# Reading side-chain replacements in an antibody Fv against a DUF5348 protein

Target, a bacterial DUF5348 domain-containing protein: MKIVDITPCYRITLENGSYGMETYIDTDSKLRITFDDGKTLTGYIERVEYGTYPDENDTLIIRAEDDKLYILVGNGITDIEELSE

Starting Fv: VH: DVQLQESGPSLVKPSQTLSLTCSVTGDIDELEVWSWIRKFPGNRLEYMGYVTYQGDANYNPSLKSRISITRDTSKNQYYLDLNSVTTEDTATYYCANYNLDYWGQGTLVTVSA VL: DIVLTQSPATLSVTPGNSVSLSCRASQSIGNSLHWYQQKSHESPRLLIKAASTLMSGIPSRFSGSGSGTDFTLSINSVETEDFGMYFCQQDKRVTLTFGGGTKLEIK

A model of the two together, with the target as the first chain:
């Protein structure tokens, strides 16, 4: 049995009361992020800056298609969707 | 385009709280992250921190717990509070977006007894 | 923290001559380095983003180069309106930092 693939991923846990879930996002995938007000952001994960438990949340840095950086915290995100190129 | 304007007092006494407002008008990106920066008399720039669309703030460790950056999205206003100021906090204060391609004109705040 | 060291601190030049301004990062930042101009009594203006991308409306006599830790802003044939302060800035980390600046002044 040989290794057939090694893919670097982010493991992302989304939670909304009764719905905890884990999803795996390839580190280079284009994403659509949906907020609880219905707004969306499309872009790539530039990086994650991890917070110090329990007082600091993780910070997600998104590079949008216009090269603009956005900074998000997981609160208020309702969906993350990998997009096909 | 986007226009930013700082407002607040130009003179603050030591030990008081410096409070500034950034008002944003024009074609505003609703997901924008807003920042405060200051320039000291020796032309050194210091990034103070930001507040996200979601209302979360992050601060330069050098300012520790003296700083608060908040927003009122309904007014398109962003606020800086800097507690327990000293004469070393005398600077020109700017608001800007996180990507630093839009800046206010700056407001000089002098901390003096 | 990522420290940006600019040199020289002051650069005196006769208009028409060319200059280069240096910014050195304390650790690799890829191309996450940006250049600003600030004239007296004005706000900083973004000249170059991502080390080498010239912003719209900026004269072509400005150019940027470098990656990793060593970055250069070049001004070919300096004009009188170019005098002022120049800052580099990094966004490799969410806490942004600036270089100490280079003052470009008339010789």
């Amino acid at each position: 049995m040989k290794i057939v693939d090694i893919t670097p991923c982010y493991r992302i846990t989304l939670e909304n009361g009764s719905y905890g879930m884990e999803t795996y996002i390839d580190t280079d995938s284009k994403l659509r992020i949906t907020f609880d007000d219905g707004k969306t952001l499309t872009g790539y994960i530039e990086r994650v800056e991890y917070g110090t438990y329990p007082d600091e949340n993780d910070t997600l840095i998104i590079r949008a298609e216009d090269d603009k950086l956005y900074i998000l915290v997981g609160n208020g995100i309702t969906d993350i969707e990998e997009l096909s190129e | 385009d986007v226009q930013l304007q700082e407002s607040g007092p130009s003179l603050v006494k030591p030990s008081q709280t410096l409070s500034l407002t950034c008002s944003v008008t024009g074609d505003i990106d609703e997901l924008e992250v807003w920042s405060w920066i200051r320039k000291f008399p020796g032309n050194r720039l210091e990034y103070m921190g930001y507040v996200t669309y979601q209302g979360d703030a992050n601060y330069n460790p050098s300012l520790k717990s003296r700083i608060s950056i908040t927003r009122d999205t309904s007014k398109n206003q962003y606020y800086l509070d800097l507690n327990s100021v000293t004469t070393e906090d005398t600077a020109t204060y700017y608001c800007a977006n996180y990507n630093l391609d839009y800046w206010g004109q700056g407001t000089l705040v002098t901390v003096s007894a | 923290d990522i420290v940006l060291t600019q040199s020289p601190a002051t650069l005196s030049v006769t208009p028409g001559n060319s200059v280069s301004l240096s910014c050195r990062a304390s650790q690799s930042i890829g191309n996450s380095l940006h250049w600003y101009q600030q004239k007296s009594h004005e706000s900083p203006r973004l000249l170059i983003k991502a080390a080498s991308t010239l912003m719209s409306g900026i004269p072509s006599r400005f150019s940027g180069s470098g990656s990793g830790t060593d970055f250069t802003l070049s001004i070919n044939s300096v004009e009188t309106e170019d005098f002022g302060m120049y800052f580099c800035q990094q966004d490799k980390r969410v806490t942004l930092t600036f270089g100490g600046g280079t003052k470009l002044e008339i010789k």

The antibody's heavy and light chains are marked HC and LC, each numbered sequentially; residues without a chain label belong to the target. All structures and binding outcomes here are computed, with no affinity measurements behind them.

The site is largely β-strand, with hydrophobic side chains bordered by charges. HC Leu31 rests on target Phe35, Leu41 and Tyr70, while HC Val33, Tyr50, Thr52 and Tyr98 gather around target Ile71. HC Glu30 pairs with target Lys39, HC Asp29 and Glu32 with Lys68, and LC CDR3 hydrogen-bonds to Arg47 and Glu49.

Each mutant is compared with the parent, the best design up to that point.

## 1. HC V33P and LC R93K

Predicted affinity increases with HC V33P and LC R93K, and this mutant becomes the parent. In CDR1, HC Pro33 lies against target Ile71 as valine did, and its ring may stiffen the loop. LC Arg93 sits close to target Arg47, a like charge, whereas lysine only grazes it. Less repulsion could explain the gain, though either replacement may be responsible.

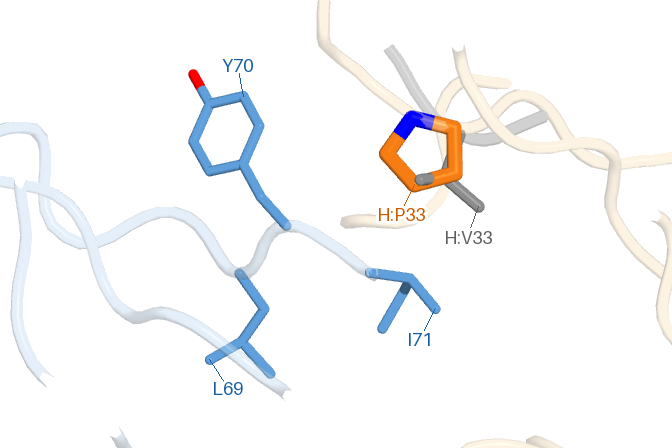
HC V33P beside target Leu69, Tyr70 and Ile71, with the old side chain gray, the new one orange and target residues blue. Dashes in these pictures mark polar contacts in a single prediction; the discussion ignores those that don't recur across predictions.

## 2. HC D29F and Y102D

HC D29F with Y102D leaves predicted binding essentially unchanged, so the parent stays. HC Phe29 removes a negative charge near target Asp66 and adds contact with Leu41, but gives up the hydrogen bond to Tyr70. These effects may cancel. HC position 102, in CDR3, only brushes target Lys68 with either side chain.

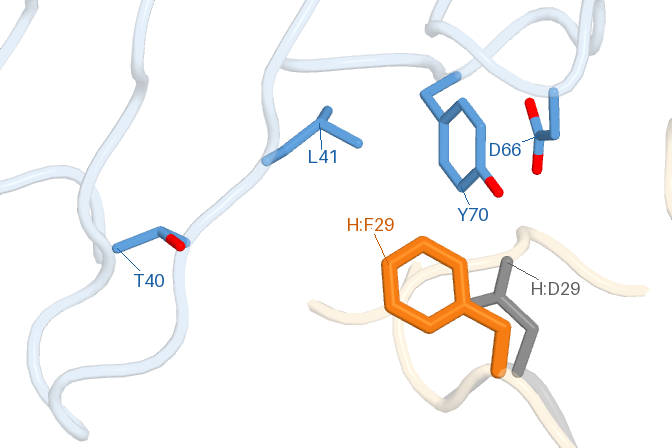
HC D29F with target Leu41, Asp66 and Tyr70.

## 3. HC L31Y and LC V94I

The mutant carrying HC L31Y and LC V94I is much less likely to bind, by the model. HC Tyr31 loses leucine's contact with target Leu41 and hydrogen-bonds to Asp37, while HC Tyr53 loses its own bond to that aspartate. The larger ring may disturb a patch that leucine fits well. LC Ile94 keeps valine's contacts and also reaches target Ile71, but its share in the result is unknown.

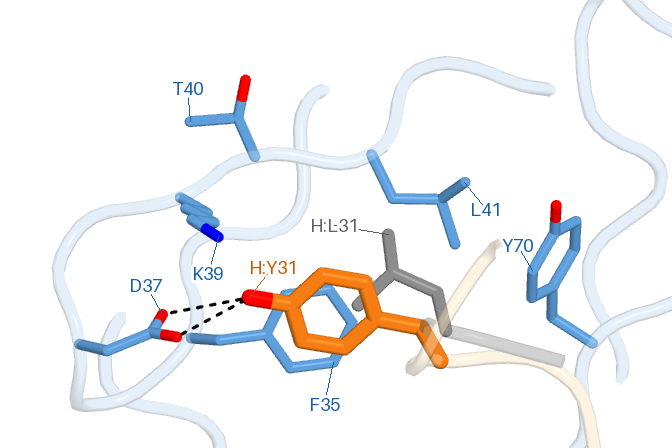
HC L31Y with target Phe35, Asp37, Lys39, Leu41 and Tyr70.

## 4. HC D56G and N97T

With HC D56G and N97T, predicted affinity holds about level, and the parent is retained. In CDR2, HC Gly56 exchanges aspartate's packing against target Val73 for a hydrogen bond between the two backbones. HC Thr97 drops a marginal contact with target Lys68. Neither original side chain appears essential.

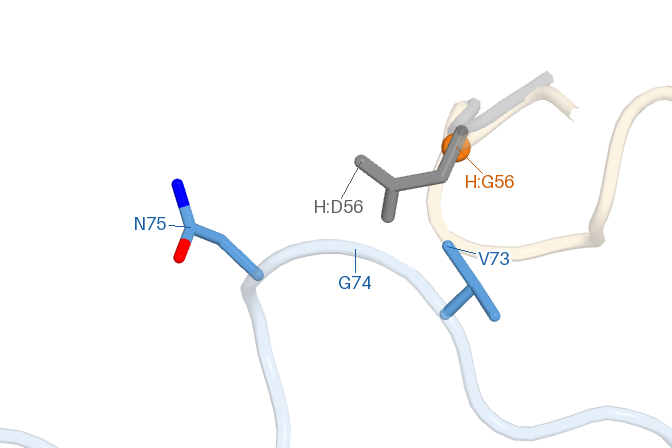
HC D56G near target Val73, Gly74 and Asn75.

## 5. HC Y53F, HC Q54M and LC K93R

Combining HC Y53F, HC Q54M and LC K93R sharply reduces predicted binding. HC Phe53 still meets target Phe35 but lacks the hydroxyl that bonded to Asp37. HC Met54 touches Gly76 and cannot reproduce glutamine's hydrogen bonds to the backbone of Val73 and Asn75. LC Arg93 makes little contact here, so the lost polar bonds in HC CDR2 are the likelier cause.

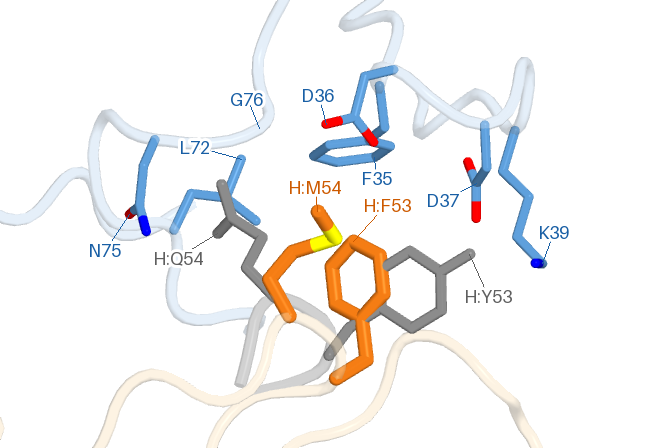
HC Y53F and Q54M with target Phe35, Asp37, Asn75 and Gly76.

## 6. HC Y53H and LC K93Y

Predicted affinity decreases for HC Y53H with LC K93Y. HC His53 keeps a ring against target Phe35 but makes no bond to Asp37, perhaps because it is shorter than tyrosine. LC Tyr93 hardly engages the target, and its neighbor LC Val94 loses a backbone hydrogen bond to Glu49. Either loop could account for the decline.

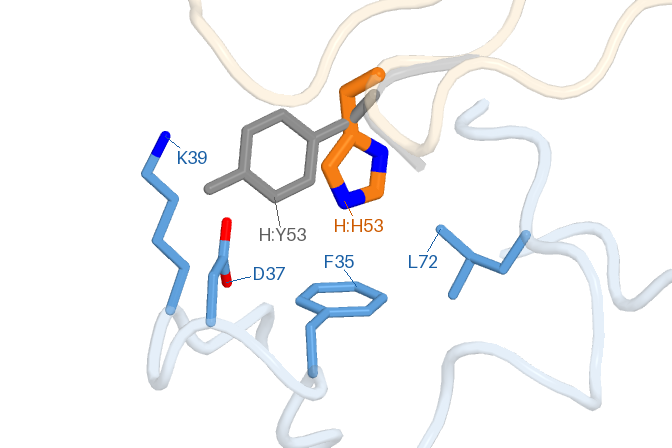
HC Y53H beside target Phe35 and Asp37.

## 7. HC P33F, HC D101Q and LC K49Y

HC P33F, HC D101Q and LC K49Y together make binding far less likely, by the model. The complex cannot be placed reliably, so only the old contacts offer clues. Phenylalanine may crowd target Ile71 where HC Pro33 fitted, and tyrosine cannot supply the salt bridge from framework residue LC Lys49 to target Asp67. HC Asp101 has only a faint contact with Lys68 to lose.

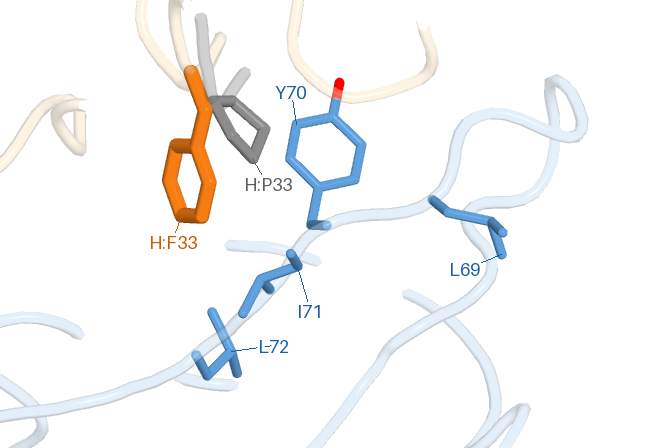
HC P33F near target Leu69, Tyr70, Ile71 and Leu72.

## 8. HC E32D and Y98L

HC E32D and Y98L bring a large drop in predicted affinity. HC Asp32 preserves the salt bridge to target Lys68, but the shorter side chain no longer lies against Lys68 and Tyr70. In CDR3, HC Leu98 still touches Ile71, though without tyrosine's broad ring. A looser fit at either position is plausible: keeping the charge or the hydrophobicity need not keep the shape.

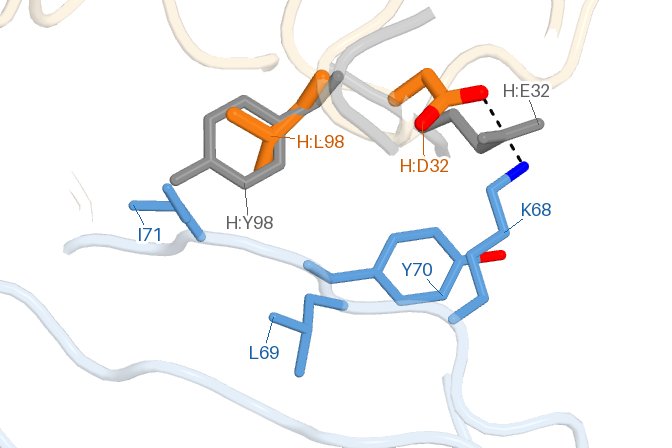
HC E32D and Y98L with target Lys68, Tyr70 and Ile71.

## 9. HC D29N, HC D56Y and LC V94T

Predicted binding is improved by HC D29N, HC D56Y and LC V94T, and all three pass into the new parent. HC Asn29 keeps the hydrogen bond to target Tyr70 while shedding the negative charge near Asp66. HC Tyr56 offers Val73 a ring in place of a carboxylate. LC Thr94, similar in shape to valine, adds a hydroxyl bond to Glu49 and reaches Ile71. Each could help, but their contributions cannot be separated.

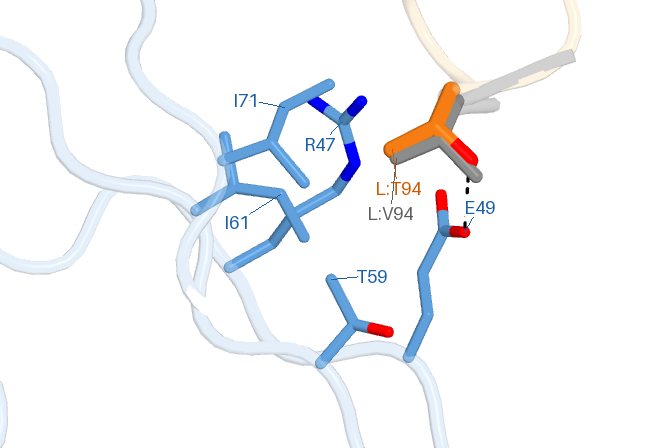
LC V94T with target Glu49, Ile61 and Ile71.

## 10. HC Y50F, Y53E and N97D

The HC Y50F, Y53E and N97D mutant has lower predicted affinity. HC Glu53 holds no stable contact, losing both the packing on target Phe35 and the bond to Asp37, which a carboxylate would tend to repel. This is the most evident loss, since HC Phe50 still meets Ile71 and HC position 97 remains peripheral.

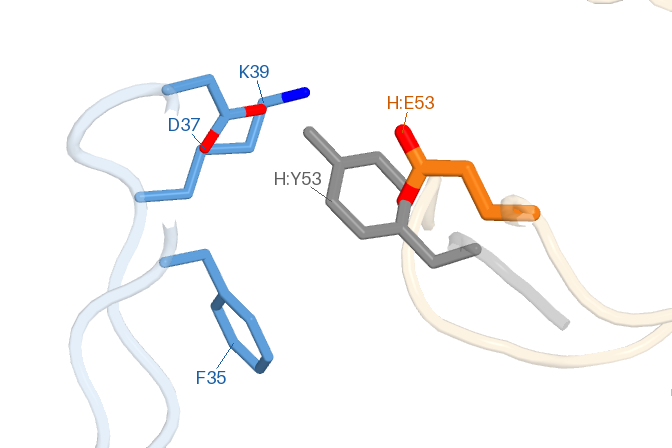
HC Y53E near target Phe35, Asp37 and Lys39.

## 11. HC E32I and LC T94Y

Pairing HC E32I with LC T94Y reduces predicted binding. HC Ile32 packs against target Lys68 and Tyr70 but cannot form glutamate's salt bridge. LC Tyr94 loses threonine's hydrogen bonds to Glu49 and its contacts with Ile61 and Ile71, suggesting that the ring is too large to sit in the same place.

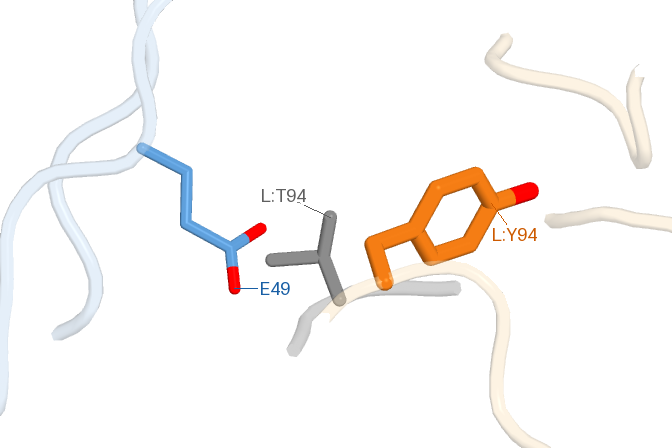
LC T94Y beside target Glu49, with the old binder laid onto the new pose.

## 12. HC P33V and T52W

Predicted affinity falls steeply with HC P33V and T52W. HC Val33 restores the starting residue and still touches target Ile71. HC Trp52 reaches Phe35, Leu72 and Val73 and bonds to the Ile71 backbone, but HC Leu31, Glu32 and Gln54 each lose some packing. The bulky indole may displace its neighbors, and losing proline may also matter.

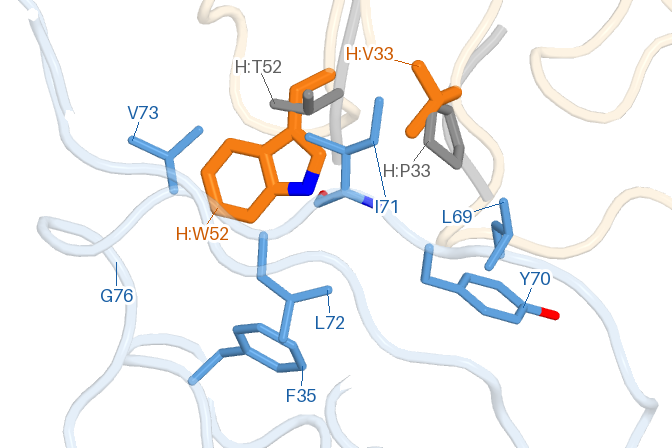
HC T52W and P33V with target Phe35, Ile71, Leu72 and Val73.

## 13. HC Q54R and LC K92R

By the model, the mutant with HC Q54R and LC K92R is about as likely to bind as the parent, which stays. HC Arg54 trades glutamine's bonds to the target backbone at Val73, Gly74 and Asn75 for salt bridges with Asp36 and Asp37, possibly an even exchange. LC Arg92 keeps its backbone bond to Arg47 but brings a positive charge close to it.

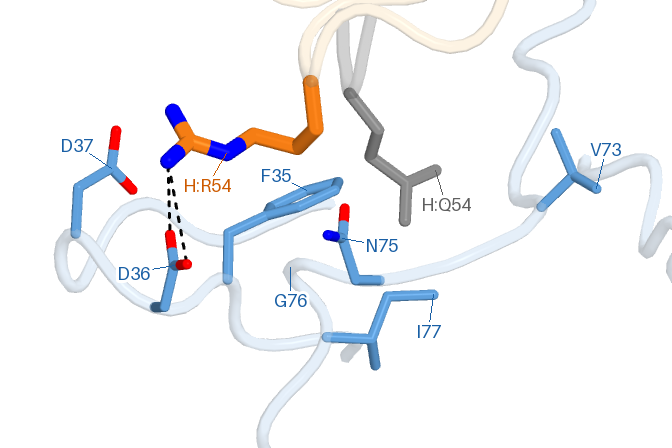
HC Q54R with target Asp36, Asp37, Val73 and Asn75.

## 14. HC P33R and Y98L

Under HC P33R and Y98L, predicted binding is greatly reduced. No dependable model of the complex emerges, so the new contacts are unknown. Both parent residues lie against target Ile71, a hydrophobic partner that probably suits a long, charged arginine poorly. HC Y98L also appears in mutant 8, which fares badly too, but neither mutant tests it alone.

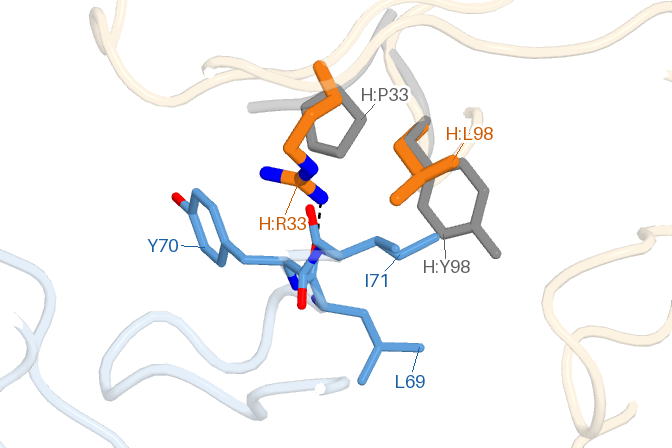
HC P33R and Y98L near target Leu69, Tyr70 and Ile71.

## 15. HC G55K and LC T94S

HC G55K with LC T94S raises predicted affinity, and both replacements are kept. LC Ser94 retains the backbone and side-chain bonds to target Glu49 while giving up contact with Ile61 and Ile71. HC position 55 has no lasting target contact before or after, but nearby HC Tyr53 gains packing on Asp37 and Lys39, and HC Tyr56 bonds to the Asn57 backbone. CDR2 may settle differently, although the contacts do not establish the cause.

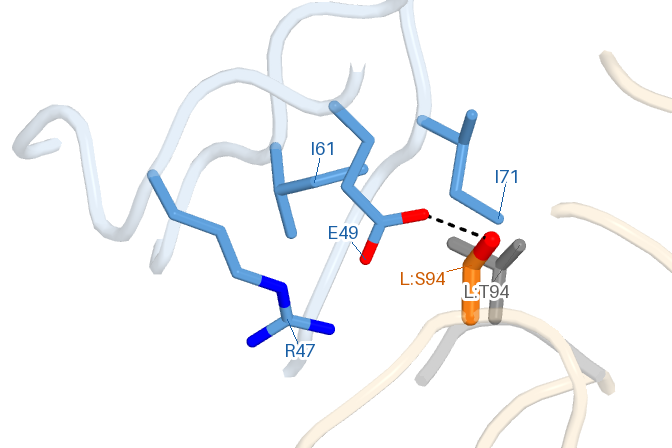
LC T94S with target Glu49, Ile61 and Ile71.

## What this target wants from a binder

Mutant 15 is the best design overall, with a confidently modelled interface and much higher predicted affinity than the starting Fv. It carries HC D29N, V33P, G55K and D56Y, plus LC R93K and V94S.

Final Fv: VH: DVQLQESGPSLVKPSQTLSLTCSVTGDINELEPWSWIRKFPGNRLEYMGYVTYQKYANYNPSLKSRISITRDTSKNQYYLDLNSVTTEDTATYYCANYNLDYWGQGTLVTVSA VL: DIVLTQSPATLSVTPGNSVSLSCRASQSIGNSLHWYQQKSHESPRLLIKAASTLMSGIPSRFSGSGSGTDFTLSINSVETEDFGMYFCQQDKKSTLTFGGGTKLEIK

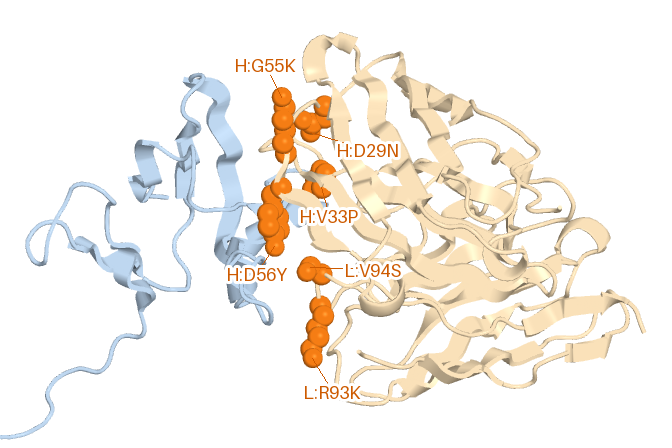
The whole final complex, with the target pale blue, the binder pale orange and side chains that differ from the start shown as orange spheres.

Since replacements are always tested in combination, these preferences are inferences. On the target's hydrophobic center, the predictions favor HC Leu31 against Phe35, Leu41 and Tyr70, compact HC Pro33 and Thr52 near Tyr70 and Ile71, and aromatic HC Tyr50 and Tyr98 on Ile71.

Around that center, they favor polar groups with the appropriate reach. HC Tyr53 supplies both a ring for Phe35 and a hydroxyl for Asp37, and HC position 54 suits a hydrogen-bond donor such as glutamine or arginine. HC Glu32 pairs with Lys68, LC Lys49 with Asp67, and a small hydroxyl residue at LC position 94 with Glu49. Neutral HC Asn29 at Tyr70 and aromatic HC Tyr56 at Val73 also fit this surface.

The predictions argue against extra bulk at HC positions 31, 33 and 52 or LC position 94, against shrinking HC Glu32 or Tyr98, and against removing CDR2's polar bonds without supplying others. New contacts appear to be worth little when they come at the cost of an already well-fitted neighbor.